A phenylalanine on a surface loop was the landmark of this site on a 2'-5' RNA ligase family protein from Sphingobacterium. Our 73-residue minibinder began with two helices gathered around that ring and its tail lying along the target's strands. All structures and effects here were computational: a model's prediction, not an assay, decided each outcome.

The target: MANPKYGSLMFYPVVHNFKWREHISKVVDPGIEIELNFRPHITILYGFDNSVIDLEWLRIVVNNFVLNNPFSLHAEHVTTFDNNSAVVKIDIIDLNGNLTKLNDILQNEFECNIEYPVYLPHITIGRLLHASNIIEHKQVDVKEFGFCNLNEGIFRYYDGVKNIIDI

The starting binder: SLKEEAKELKAEFDSLNEDERIIFAQTIKLFARRVVRFGLENPGDPEAMKEVEEIYDLFLDIGERYIPPVDGY

Each variant was built on the best design so far, the reference, and compared with it. Substitutions always refer to the binder.

## Variant 1: E64Q

The binder's E64, on helix 3, formed salt bridges with the target's R39 and R156. In the model, E64Q seemed to hurt binding. Glutamine still touched both arginines and hydrogen-bonded to R39, but the salt bridges were gone. With size nearly unchanged, the missing charge was the likely reason.

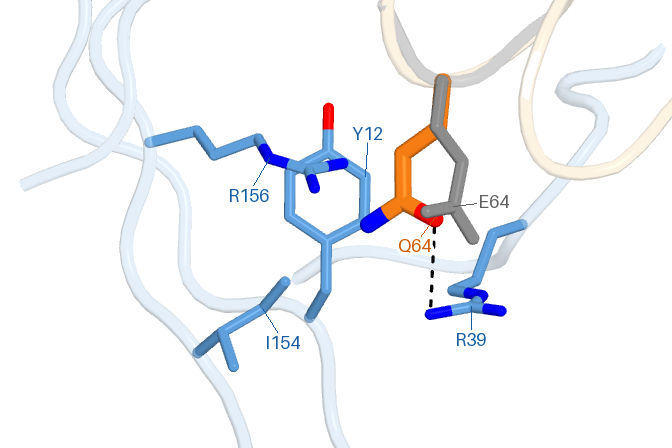
E64Q beside target R39 and R156, with the old side chain gray, the new one orange and target residues blue. Here and below, any dashes link polar atoms that lie close in one sampled model; the description keeps to bonds found in a majority of the models.

## Variant 2: V36L

The binder's V36, on helix 2, rested against the target's L36. On this prediction, V36L would make binding no different. Leucine reached target I34 as well, but the extra hydrophobic contact apparently earned nothing, and the reference stayed.

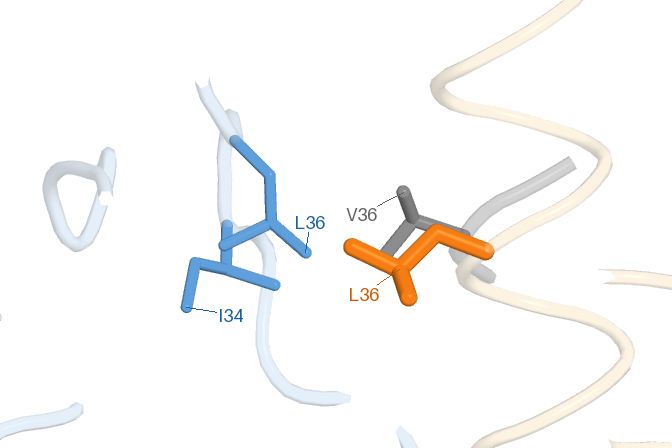
V36L with target I34 and L36.

## Variant 3: R65N/Y73T

The binder's R65 sat near the like-charged target R156, while its terminal Y73 touched target Y116 and made a backbone hydrogen bond to H122. R65N/Y73T made for an essentially unchanged binder in the prediction and was set aside. Neither new residue held a lasting contact. Perhaps both positions mattered little, or relieving the repulsion offset the lost contacts.

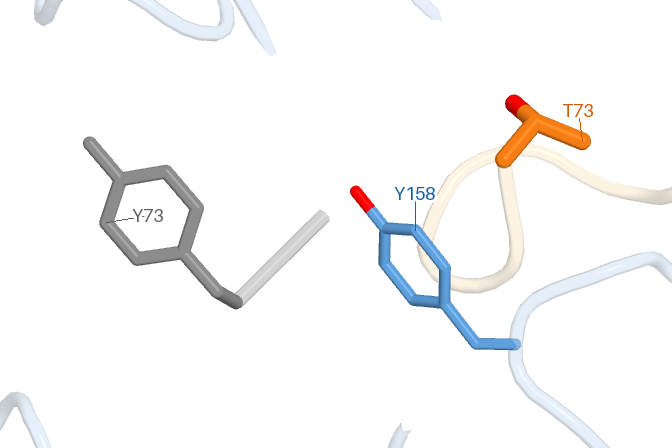
Y73T near target Y158, with the old binder overlaid on the new pose.

## Variant 4: L60I

On helix 3, the binder's L60 leaned on that landmark ring, the target's F38. L60I seemed not to matter for predicted binding, so leucine stayed. Isoleucine only grazed the ring, suggesting some slack in this contact.

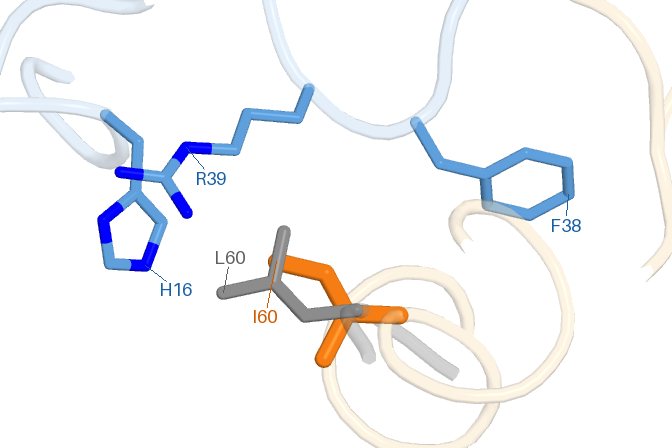
L60I with target F38 and R39.

## Variant 5: R33I

The binder's R33, on helix 2, made a salt bridge with target E35 and touched L129. On this prediction, R33I would make binding stronger, and it became the reference. Isoleucine lay against target E33, E35 and L129. A compact hydrophobic group probably suited the leucine and the glutamates' carbon stems, while the binder's K29 still paired with E35.

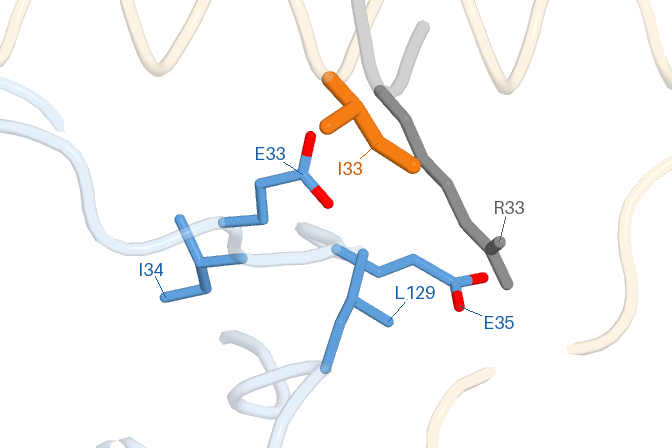
R33I among target E33, E35 and L129.

## Variant 6: V70T/D71E

In the binder's tail, V70 nestled among target E35, N37, G126 and R127, and D71 brushed T124 and Y158. V70T/D71E made for a worse predicted binder. Threonine kept a backbone hydrogen bond to target N37 and added another hydrogen bond there, but lost E35 and G126; glutamate settled against Y158. Poorer packing may have outweighed the new bond, though neither substitution was tested alone.

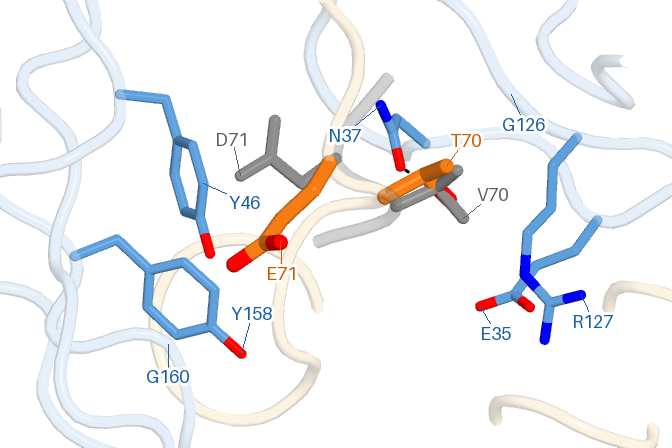
V70T/D71E with target E35, N37, G126, R127 and Y158.

## Variant 7: R37I/E53Y/E64Y

The binder's R37 formed a salt bridge with target E33, its E53 with target R21, and its E64 with target R39 and R156. R37I/E53Y/E64Y seemed to hurt predicted binding badly. The model could no longer place the binder reliably, leaving no contacts to interpret. Removing so many charge pairs together was a plausible cause.

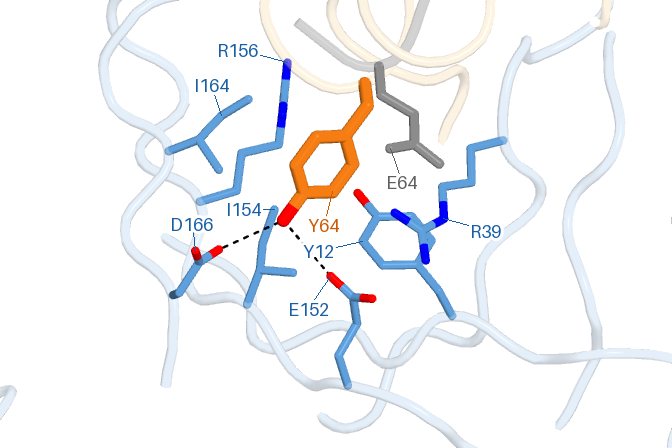
E64Y near target R39 and R156.

## Variant 8: K29R/G72V

On helix 2, the binder's K29 paired with target E35; in the tail, G72 hardly met target V87, H122 and T124. On this prediction, K29R/G72V would make binding stronger, and both were carried forward. Arginine preserved the salt bridge. Valine contacted target A2, Y46 and Y158, with a backbone hydrogen bond to T43, and the binder's neighbouring residues also gained contacts. Filling space between the tyrosines was an attractive explanation, but arginine may have contributed.

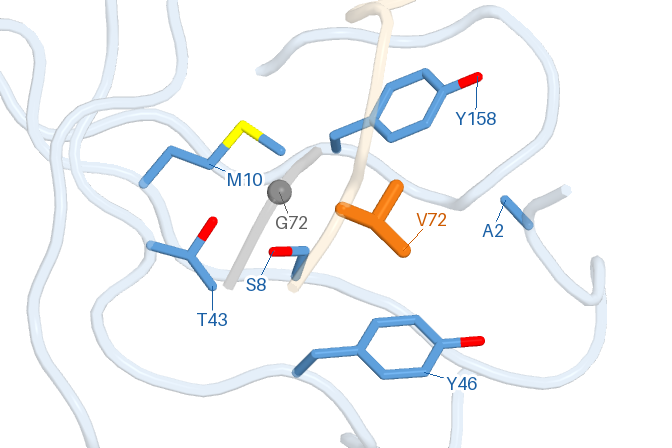
G72V with target T43, Y46 and Y158, the old binder superimposed on the new pose.

## Variant 9: I33A/Y56E

The binder's I33 covered target E35 and L129, and its Y56, on helix 3, spanned target R21, L36 and F38. I33A/Y56E made for a much worse binder in the model. Alanine lost its hold on the target. Glutamate paired with target R21 but left L36 and F38, while the binder's E53 lost its own bridge to R21. Hydrophobic packing had apparently been given up for a mere exchange of salt bridges.

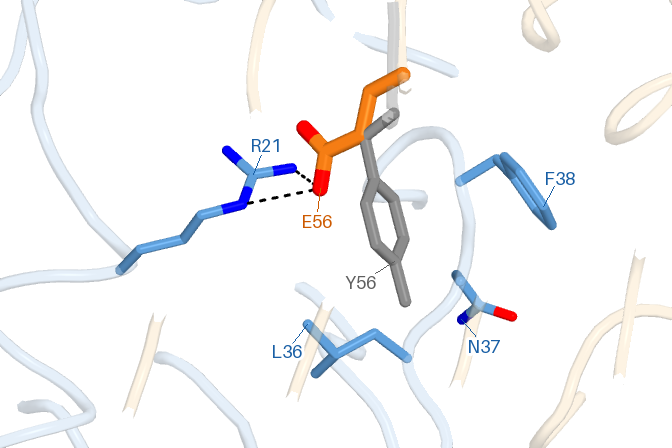
Y56E with target R21, L36 and F38.

## Variant 10: A32S/V36A/G63A

The binder's A32 touched target F38, its V36 met target L36, and its G63, on helix 3, scarcely reached F38. A32S/V36A/G63A seemed to help predicted binding and became the reference. Positions 32 and 36 kept their partners, and the new A63 rested on the ring. Its methyl group may have filled a gap and steadied the helix, although the credit belonged to the set.

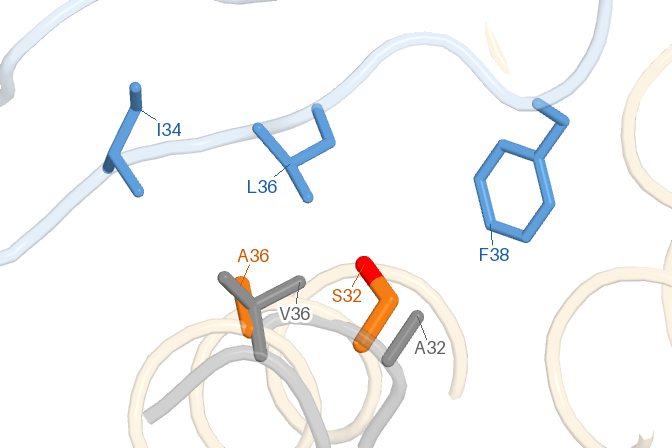
V36A and A32S with target I34, L36 and F38.

## Variant 11: R29E/A63Y/E64L

The binder's R29 paired with target E35, its A63 sat on target F38, and its E64 bridged target R39 and R156. On this prediction, R29E/A63Y/E64L would make binding far weaker. The binder shifted and those salt bridges vanished. Tyrosine still met target F38 and leucine touched Y12 and R156, but helix 2 lost contacts with L129 and V28. Charge mismatch and crowding could both have contributed.

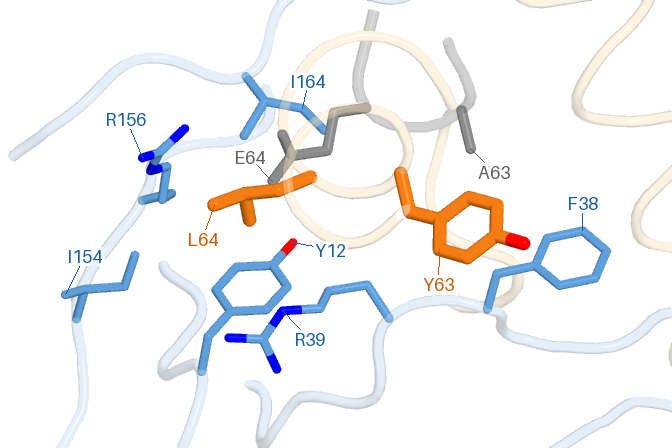
E64L and A63Y with target Y12, F38, R39 and R156.

## Variant 12: E41P/R65E/I67L

The binder's E41, on helix 2, skimmed target P30 and G31, its R65 skimmed target K162, and its I67 lay on target F38. E41P/R65E/I67L made for a far worse predicted binder, with no trustworthy docking arrangement. Contacts could not explain this; proline disrupting the helix was one possibility.

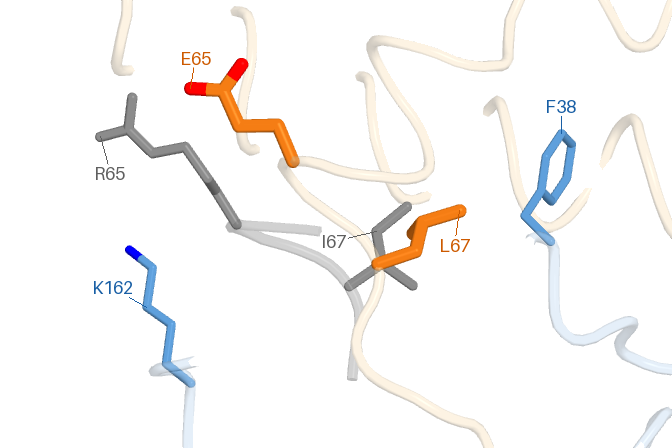
I67L and R65E with target F38 and K162.

## Variant 13: M49A/A63R/V72I

The binder's M49, on helix 3, touched target E22, its A63 met target F38, and its V72 lay against target Y46 and Y158. M49A/A63R/V72I seemed to hurt modelled binding severely. Alanine lost target E22, yet arginine gained bonds to E35 and N37, and isoleucine added S8. The binder's D71 lost a salt bridge to target R127. The contacts gave no clear explanation, though the larger residues may have fitted poorly.

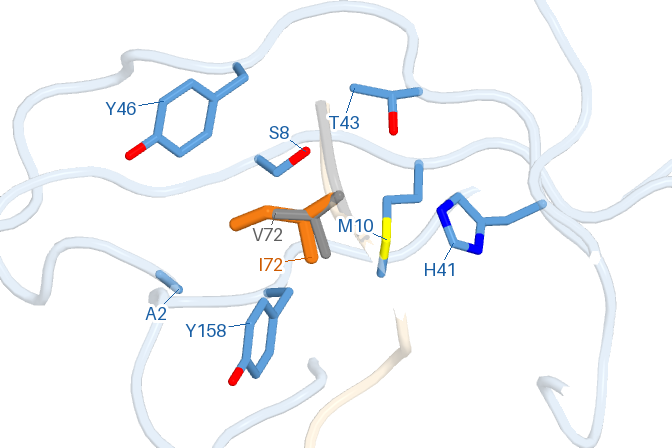
V72I with target S8, T43, Y46 and Y158.

## Variant 14: R29H/I33R/P69M

The binder's R29 and I33 both met target E35, and its P69 rested on target Y158. On this prediction, R29H/I33R/P69M would make binding much weaker. Histidine hydrogen-bonded to target E35, arginine took over the salt bridge, and methionine spread to M10 and I164. The binder's D71 again lost target R127. Undoing R33I probably cost something, and removing proline may have loosened the tail.

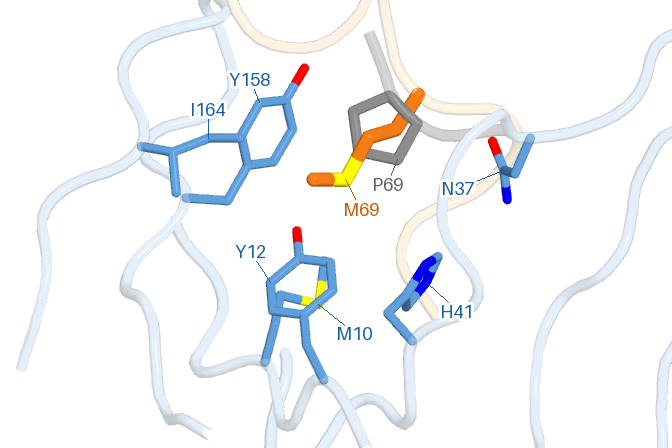
P69M with target M10, Y158 and I164.

## Variant 15: V72A/Y73F

The binder's V72 contacted target Y46 and Y158, and its Y73 made a backbone hydrogen bond to target H122. V72A/Y73F made for a worse binder in the prediction. Alanine kept target Y158 but lost Y46, which phenylalanine took up while leaving H122. Since position 73 had tolerated threonine in an earlier pair, the smaller residue at 72 was the likelier cause.

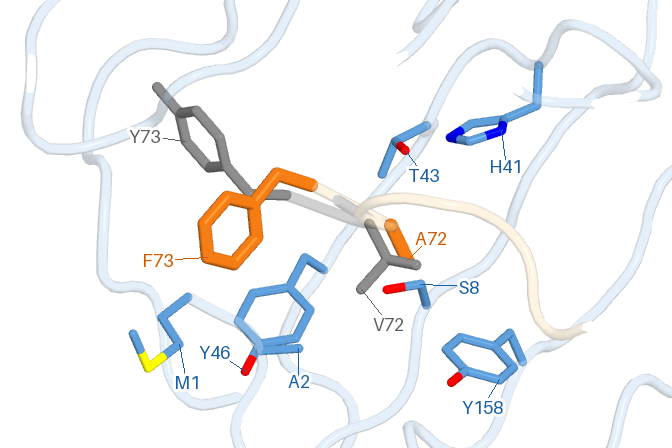
V72A/Y73F with target T43, Y46 and Y158.

## Variant 16: I22V/A63G/V72G

The binder's I22, on helix 2, lightly touched target K162; its A63 and V72 sat against target F38 and the two tyrosines, respectively. I22V/A63G/V72G seemed to hurt predicted binding. Valine made no stable contact, both glycines were left with glancing ones, and the tail lost bonds to target R127 and H122. This suggested that at least one of the side chains at 63 and 72 had been useful.

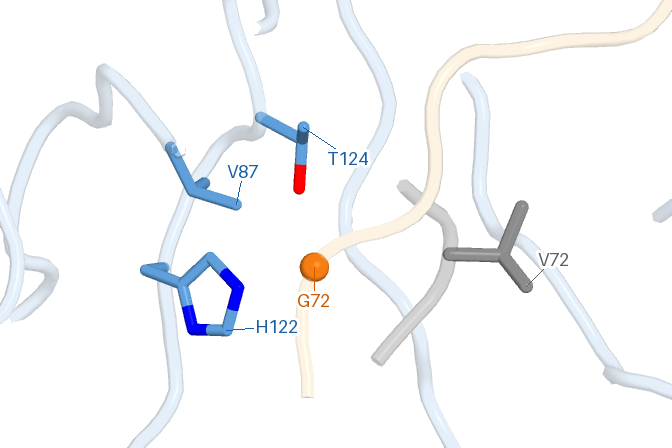
V72G near target V87, H122 and T124, with the old binder overlaid on the new pose.

## Variant 17: L40I/E53A

The binder's L40, on helix 2, fitted against target I24, S25 and V28, and its E53 paired with target R21. On this prediction, L40I/E53A would make binding weaker. Isoleucine retained only V28, and alanine could form no salt bridge. Either the altered branching or the missing charge could have been responsible.

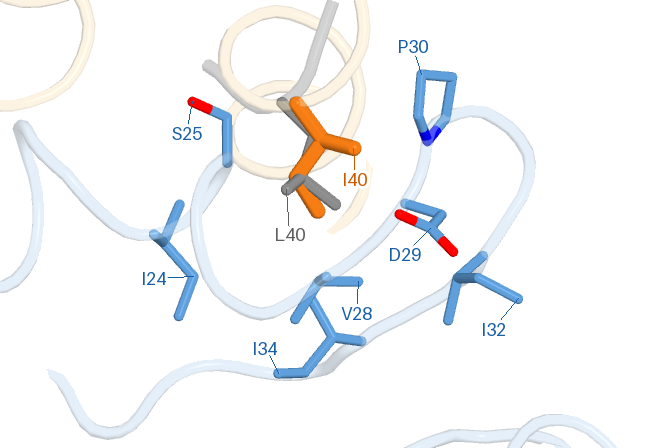
L40I with target I24, S25 and V28.

## Variant 18: I22A/R37I/A63M

The binder's I22 and R37 only brushed target K162 and E33, respectively, and its A63 touched target F38. I22A/R37I/A63M made for a much worse predicted binder. Alanine lost contact, isoleucine met target E33, and methionine stayed on F38, but the binder's I67 left that ring and its D71 lost target R127. Methionine may have crowded out the tail.

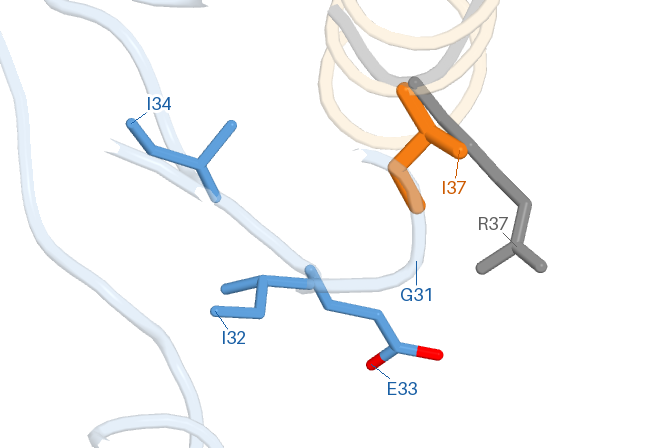
R37I beside target E33.

## What the target asks for

The best design was variant 10, carrying K29R/A32S/R33I/V36A/G63A/G72V. Its predicted binding was far better than the starting design's, with a confidently modelled interface.

Its sequence: SLKEEAKELKAEFDSLNEDERIIFAQTIRLFSIRVARFGLENPGDPEAMKEVEEIYDLFLDIAERYIPPVDVY

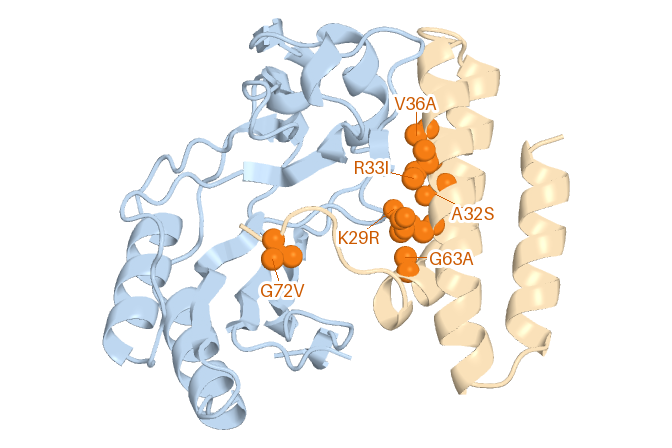
The final complex, target pale blue and binder pale orange, with side chains that differ from the start as orange spheres.

The predictions favored a close, largely hydrophobic fit around target F38, supplied by the binder's Y56, F59, L60 and I67, with small residues at 32 and 63. Alanine suited 63; every larger replacement appeared in a much poorer variant, though always alongside other substitutions. They also favored the binder's I33 against target L129 and its L40 against target I24 and V28, while position 36 needed no bulk.

Among charges, the clearest predicted preference was for an acid at binder position 64, facing target R39 and R156. The best design also kept an acid at 53 for target R21 and a base at 29 for target E35. In the tail, it held P69, V70 and D71, with valine at 72 against target Y46 and Y158.

The modelled results argued against stripping those charges, crowding F38, putting proline into helix 2, or trading snug hydrophobic packing for an extra polar bond.